# Shaping a minibinder for a DUF1203 protein

The starting design is a helical minibinder of 89 residues, and the modelling finds no convincing way to seat it on its target, a DUF1203 domain-containing protein from Pseudomonadota.

Target sequence: MGFQISALEVDQFSHLFGQDEEELARQGVRRMVVDDKPGVPCRVSLQDVEVGEQVLLVNFEHHSMPTPFRASHAIFIQEWASTAIVDENVVPEMFRSRLLSVRAFDSAGMMIDADVIDGESLESLIERMLENEPVEYLHIHNARPGCYVGLVERTG

Starting binder: GLSEEELRELERRELKRMLRNFFLFADRQYRKLHRTPRGRRQLEGIYRNARRSMRTYFRRLPQYERLFDSFVRNIDTVPVEEFLRRLEQ

Computed backbone of the complex, before any changes:
Amino acid sequence: MGFQISALEVDQFSHLFGQDEEELARQGVRRMVVDDKPGVPCRVSLQDVEVGEQVLLVNFEHHSMPTPFRASHAIFIQEWASTAIVDENVVPEMFRSRLLSVRAFDSAGMMIDADVIDGESLESLIERMLENEPVEYLHIHNARPGCYVGLVERTG
Amino acid sequence: GLSEEELRELERRELKRMLRNFFLFADRQYRKLHRTPRGRRQLEGIYRNARRSMRTYFRRLPQYERLFDSFVRNIDTVPVEEFLRRLEQ
Repeated sequence: MGFQISALEVDQFSHLFGQDEEELARQGVRRMVVDDKPGVPCRVSLQDVEVGEQVLLVNFEHHSMPTPFRASHAIFIQEWASTAIVDENVVPEMFRSRLLSVRAFDSAGMMIDADVIDGESLESLIERMLENEPVEYLHIHNARPGCYVGLVERTG
Repeated sequence: GLSEEELRELERRELKRMLRNFFLFADRQYRKLHRTPRGRRQLEGIYRNARRSMRTYFRRLPQYERLFDSFVRNIDTVPVEEFLRRLEQ
């Protein structure tokens, strides 16, 4: 069994680049500089944004299915980021350093499984959840703050 | 309000800051991605999006568009420090 981790496309957010602060504020977006923390995860590049770099904090509807599990959360997007291209069965490094919440959904968008795991062991949980035939996709979140990080789908 | 000269100076300051961040970011991504065709396509996408978001600035301050174009064309052979120095002049 194979899996694919996918980033958000930069084009979902490129309309925010080059905007002044007043326009960003009207869209509920904040431009911030990453400070003392060991990076913030960009959902476009699937890489940690380093201290001193500029990010946009955006409310993003990561689950838009018309079910009770419809959900949004604030996420970081680095300006000028590139959309990550992730090889099949590869877990980006930024997931490995984090405590993750993984949520499994069926084709109707109903959550049918969930668990928490150290990111260093993420592959094993992905494979176990995707072995359950009704599962259509997984969402990965940071366990503590709860923000969406990435999409996982079965390959093939 | 602001005179046309004052407005152009404000735009220059904002654009130079954006370009500095872009040069540094693009250089870092180039170092990670340039060795594969996939990575090079990622870089091309970044350049295109960044250039388009700056078009209104470049129209008013075309010397910075030429600097941007020179950066993208020469990123593989010219150190980013050279472009940063040219930007600050």

All structures and binding outcomes here are computational estimates, and none has been measured. Each round makes one or more substitutions in the parent, the best design so far, and compares the result with it.

## Along the binder's first two helices

Problem: In round 1, what does R28Y do in the binder's first helix?

Solution: It is expected to reduce affinity. Neither version docks convincingly, so contacts cannot explain the cost of trading a positive charge for an aromatic ring. Arg28 stays.

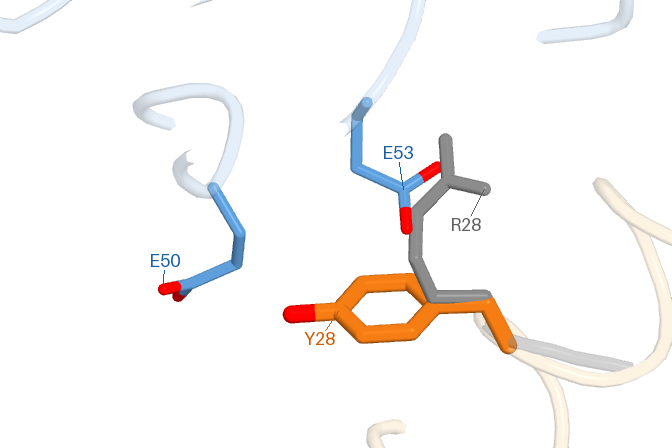
R28Y near target Glu50 and Glu53, with the old binder overlaid on the new pose and, as in every close-up, the old side chain gray, the new one orange and target residues blue. The close-ups each come from a single predicted structure, whose polar contacts are dashed; a bond that most other predictions lack is treated as absent in the text.

Problem: Round 2 keeps the charge at that position. How does R28K fare?

Solution: Predicted affinity is essentially unchanged. The variant does settle into a pose, with Lys28 forming salt bridges to the target's Glu50 and Glu53, an acidic patch that should suit a positive side chain. With no overall advantage, the starting design remains the parent.

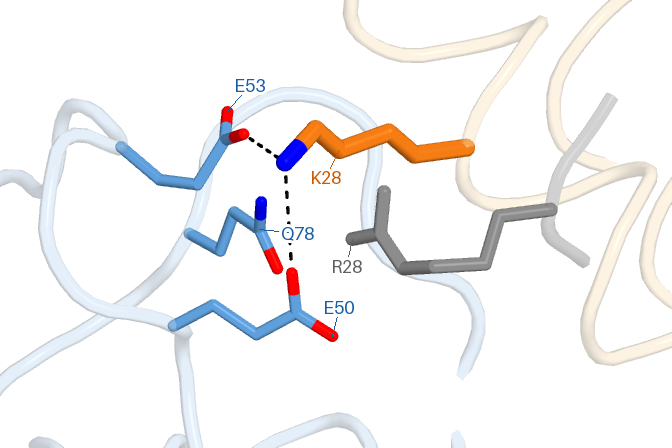
R28K with target Glu50, Glu53 and Gln78.

Problem: What comes of N21M/L33E, both in the first helix, in round 3?

Solution: The pair is a predicted loss and is dropped. One substitution makes a polar position hydrophobic and the other puts an acid in place of leucine. Without a reliable pose before or after, neither can be singled out.

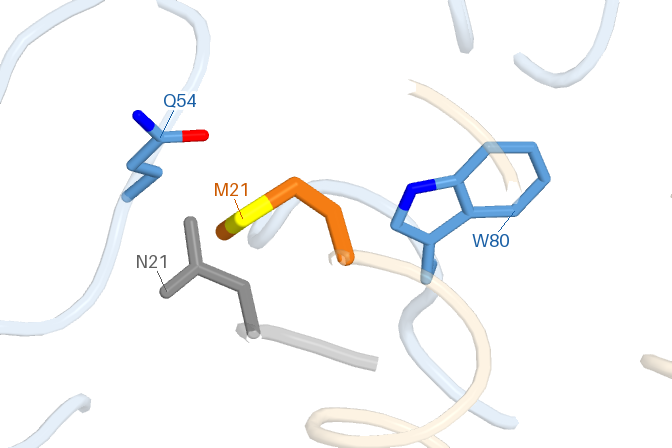
N21M beside target Gln54 and Trp80.

Problem: Round 4 moves to the second helix. Does R38N matter?

Solution: By the score, it makes little difference. The binder's placement is uncertain with either the long, charged arginine or the short, neutral asparagine, so there are no contacts to compare. Arg38 is retained.

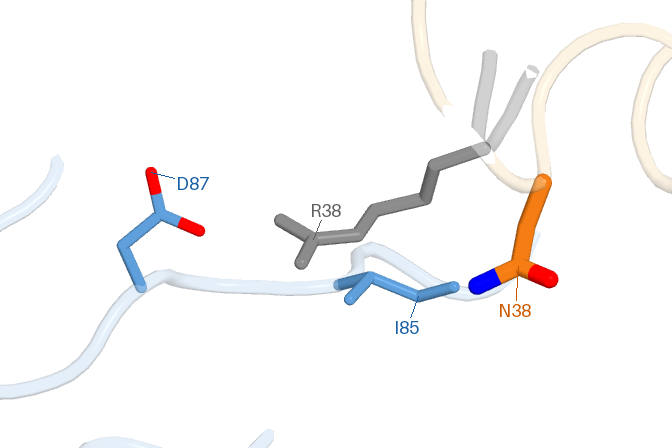
R38N near target Ile85 and Asp87.

Problem: Round 5 alters both helices. What is the effect of Q29N/Y30W/T56R?

Solution: The combination is expected to enhance affinity, and it becomes the parent. The binder now has a defined pose, in which Arg56 on its second helix forms a salt bridge with the target's helical Glu23. On the first helix, Asn29 only grazes the target's Glu53, and Trp30 makes no lasting contact. The new charge pair is a plausible contributor, but the three arrived together and none can claim the gain alone.

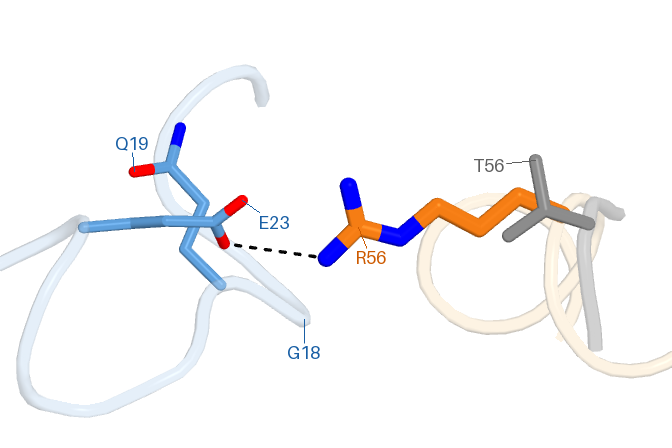
T56R with target Gly18, Gln19 and Glu23.

## The target's Trp80 loop and acidic patch

Problem: In round 6, how does N49Q affect the binder's second helix?

Solution: The variant is inferior by the score. The parent's Asn49 rests against the target's Trp80 and hydrogen bonds to the loop backbone at Trp80 and Ala81. Glutamine carries the same amide one carbon farther out, which may misalign those bonds. The pose becomes unreliable, and Asn49 stays.

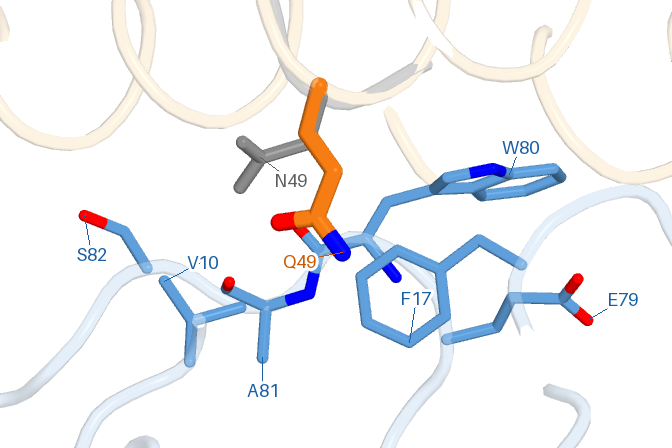
N49Q overlaid on the parent's pose, near target Phe17, Trp80, Ala81 and Ser82.

Problem: Round 7 repeats R28K in the current parent. What happens?

Solution: This time it is a predicted loss. The binder's Arg28 lies against the target's Glu50 and Glu53 and forms a salt bridge with the latter, whereas the lysine variant has no dependable pose. Arginine's broad guanidinium group may serve this arrangement better than lysine's compact amine, and it is kept. A substitution that is neutral in one design can be costly in another.

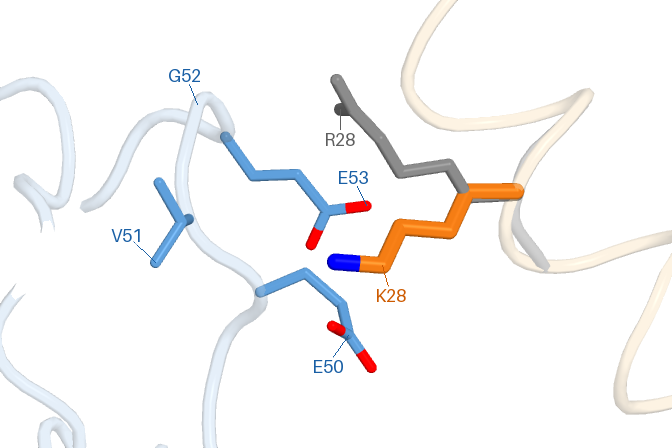
R28K overlaid on the parent's pose, beside target Glu50 and Glu53.

Problem: What does the opposite exchange, K32R, do one helical turn away in round 8?

Solution: Expected affinity holds about level. The binder's Lys32 forms a salt bridge with the target's Glu50, while Arg32 leans on the target's Gln47 instead. One contact seems to offset the other, and the parent keeps its lysine.

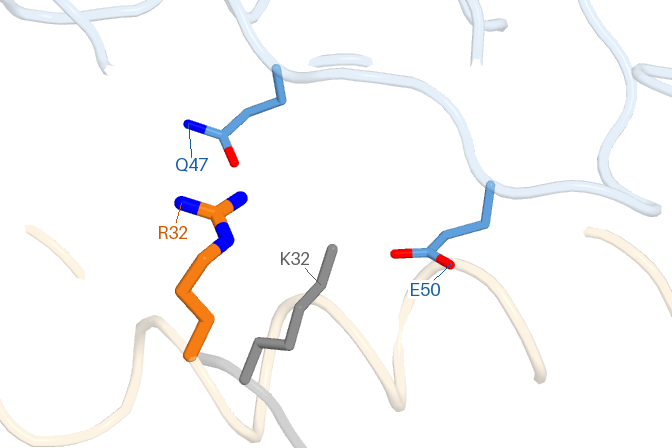
K32R with target Gln47 and Glu50.

Problem: Round 9 trims a first-helix side chain. How does N21A compare?

Solution: It is superior by the score and is carried forward. The binder's Asn21 touches the target's Gln54 and Trp80 and hydrogen bonds to Gln54. Ala21 gives up that bond but still meets Trp80. A methyl group may sit more comfortably beside the indole ring than an amide does, and alanine also favors helix formation. Evidently, not every modelled hydrogen bond is worth preserving.

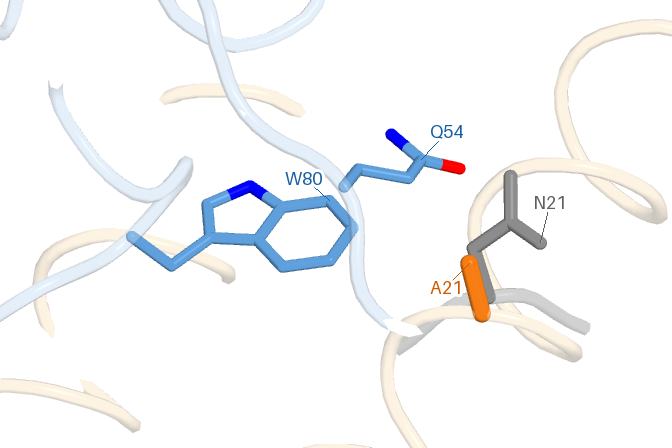
N21A beside target Gln54 and Trp80.

Problem: In round 10, what follows from A21V/F22Q/A50F, spread over both helices?

Solution: Predicted affinity falls sharply, and the set is discarded. The binder's Ala21, Phe22 and Ala50 all press against the target's Trp80, but the variant has no credible pose. Enlarging both alanines could crowd the ring, while glutamine removes an aromatic partner. Any or all of these could be responsible.

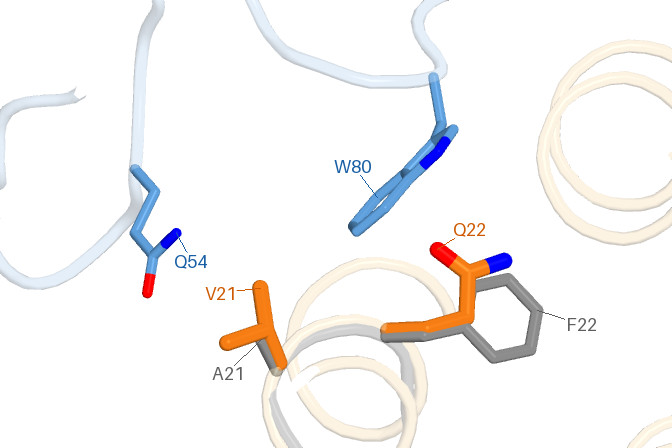
A21V and F22Q with target Gln54 and Trp80.

Problem: Round 11 revisits three binder positions. How does A21L/R28G/A50Q perform?

Solution: A large predicted loss leaves the parent in place. Again both alanines beside the target's Trp80 grow, and glycine also removes the side chain that pairs with the target's Glu53. The binder no longer docks with any certainty. Crowding, the missing charge and a more flexible helix are all possible causes.

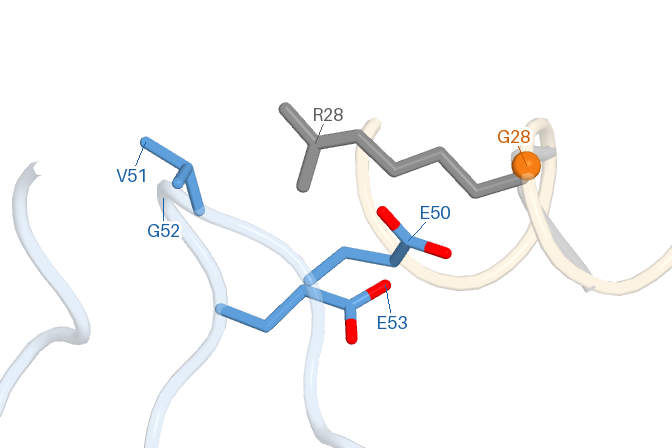
R28G overlaid on the parent's pose, near target Glu50 and Glu53.

## Where the helices meet the target's loops and strands

Problem: Round 12 restores one starting residue and alters the second helix. What does N29Q/N49R do?

Solution: It is expected to enhance affinity greatly, and both substitutions enter the parent. Like Asn49, the binder's Arg49 contacts the target's Phe17 and hydrogen bonds to the backbone of Trp80 and Ala81. It also reaches the target's Val10 and bonds to Ser82. Length and flexibility, combined with several hydrogen bond donors, may let arginine span this site in a way glutamine cannot.

Binder position 29 remains marginal, brushing the target's Gln47 in place of Glu53. Elsewhere, the binder's Phe25 gains contact with the target's Ala81, and Arg38 with Ile85. The binder's Lys32 trades its salt bridge to Glu50 for a hydrogen bond to Gln47. The contacts point toward Arg49, though neither substitution is tested alone.

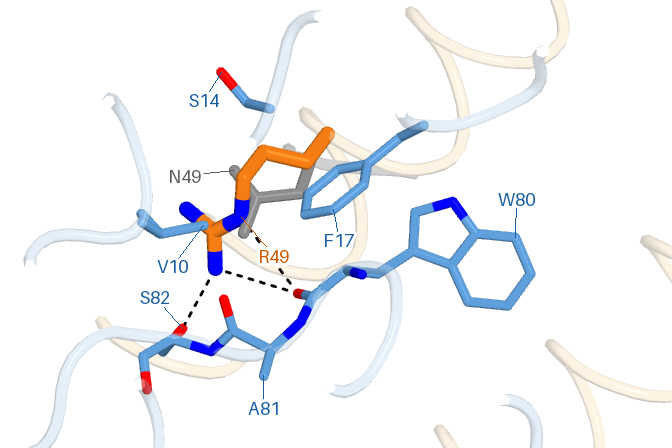
N49R with target Val10, Phe17, Trp80, Ala81 and Ser82.

Problem: What does A50G, next door on the second helix, do in round 13?

Solution: There is no appreciable predicted change. Without alanine's methyl group, binder position 50 only skims the target's Trp80. The binder's Met54 loses contact with that ring and Phe25 with the target's Ala81, while Lys32 regains its salt bridge to the target's Glu50. These shifts may cancel out. Ala50 is retained.

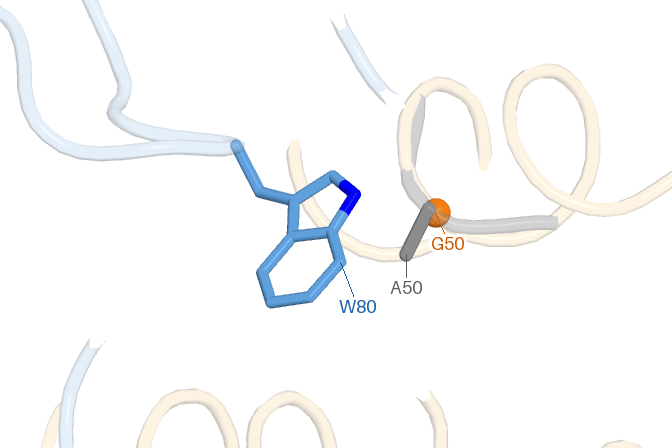
A50G beside target Trp80.

Problem: In round 14, how does the first helix respond to F25L?

Solution: The result is a predicted gain, and Leu25 joins the parent. The binder's Phe25 touches the target's Glu53, Gln78, Trp80 and Ala81, while leucine keeps only Gln78 and Trp80. Other contacts appear, however: the binder's Glu14 meets the target's Asp20, Arg17 meets Arg31, and Arg28 hydrogen bonds to Gln78. The smaller hydrophobic side chain may allow the whole helix to settle more snugly.

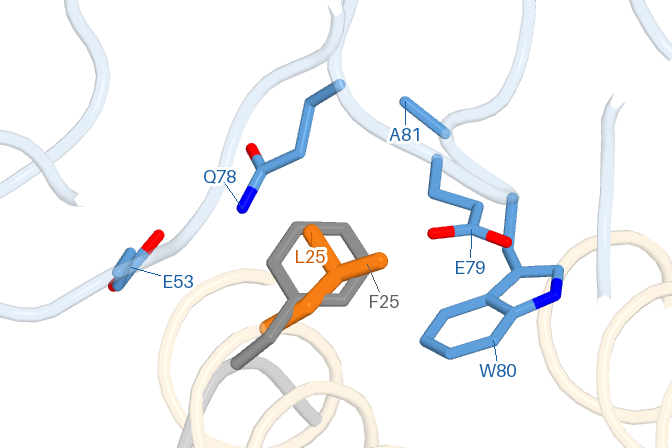
F25L with target Glu53, Gln78, Trp80 and Ala81.

Problem: Round 15 changes two second-helix neighbors. What is the outcome of R49H/A50L?

Solution: The variant is far inferior by the score and is set aside. It has no trustworthy pose. Histidine probably lacks the reach that lets the binder's Arg49 touch the target's Val10 and Phe17 while bonding to the loop from Trp80 to Ser82. Leucine may also be too bulky where Ala50 meets Trp80. The two effects cannot be separated.

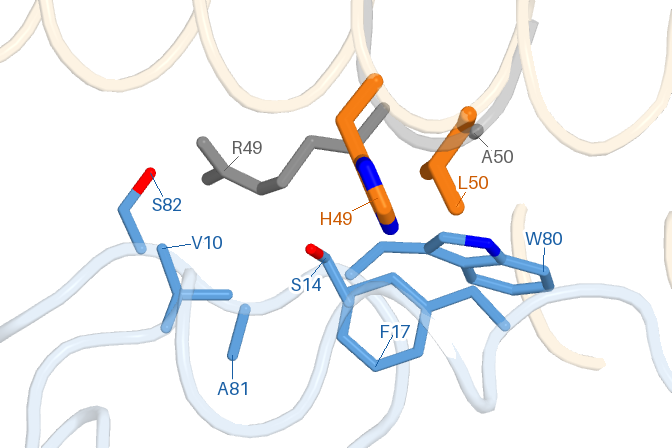
R49H and A50L overlaid on the parent's pose, near target Val10, Phe17, Trp80 and Ser82.

## The interface as a whole

The best design comes from round 14 and carries N21A/F25L/Y30W/N49R/T56R, with Gln29 back as it began. It is far superior to the starting design by the score, and its interface is predicted with confidence.

Final binder: GLSEEELRELERRELKRMLRAFFLLADRQWRKLHRTPRGRRQLEGIYRRARRSMRRYFRRLPQYERLFDSFVRNIDTVPVEEFLRRLEQ

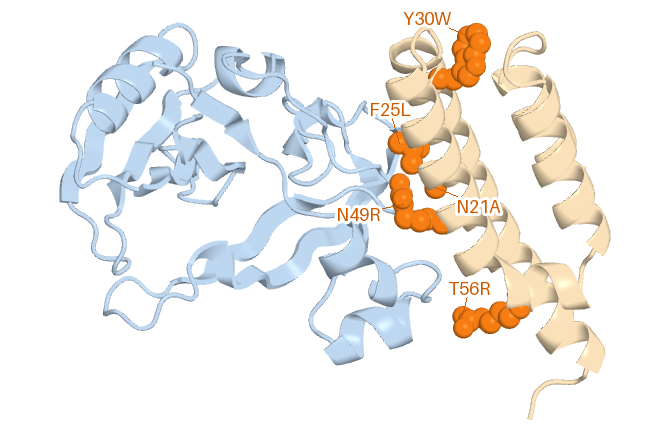
The final complex, with the target pale blue, the binder pale orange and the side chains that differ from the start shown as orange spheres.

The predictions favor a binder that surrounds the target's Trp80 with well-fitted nonpolar side chains, here Ala21, Phe22, Leu25, Ile46, Ala50 and Met54. Alanine is preferred to asparagine at position 21, and leucine to phenylalanine at 25. Position 50 tolerates glycine as well as alanine.

Around that core, the models favor long polar side chains. The binder's Arg49 links the target's Val10 and Phe17 to the loop from Trp80 to Ser82, and Gln42 adds hydrogen bonds at Ser82 and Thr83. The binder's Arg28, Arg38 and Arg56 pair with the target's Glu53, Asp87 and Glu23 respectively, though the individual value of the last two pairs is unproven. Binder position 32 accepts lysine or arginine.

The predictions argue against glutamine at binder position 49 and against replacing Arg28. Larger side chains at 21 or 50, glutamine at 22 and histidine at 49 also look risky, although each appears only in combination with other substitutions.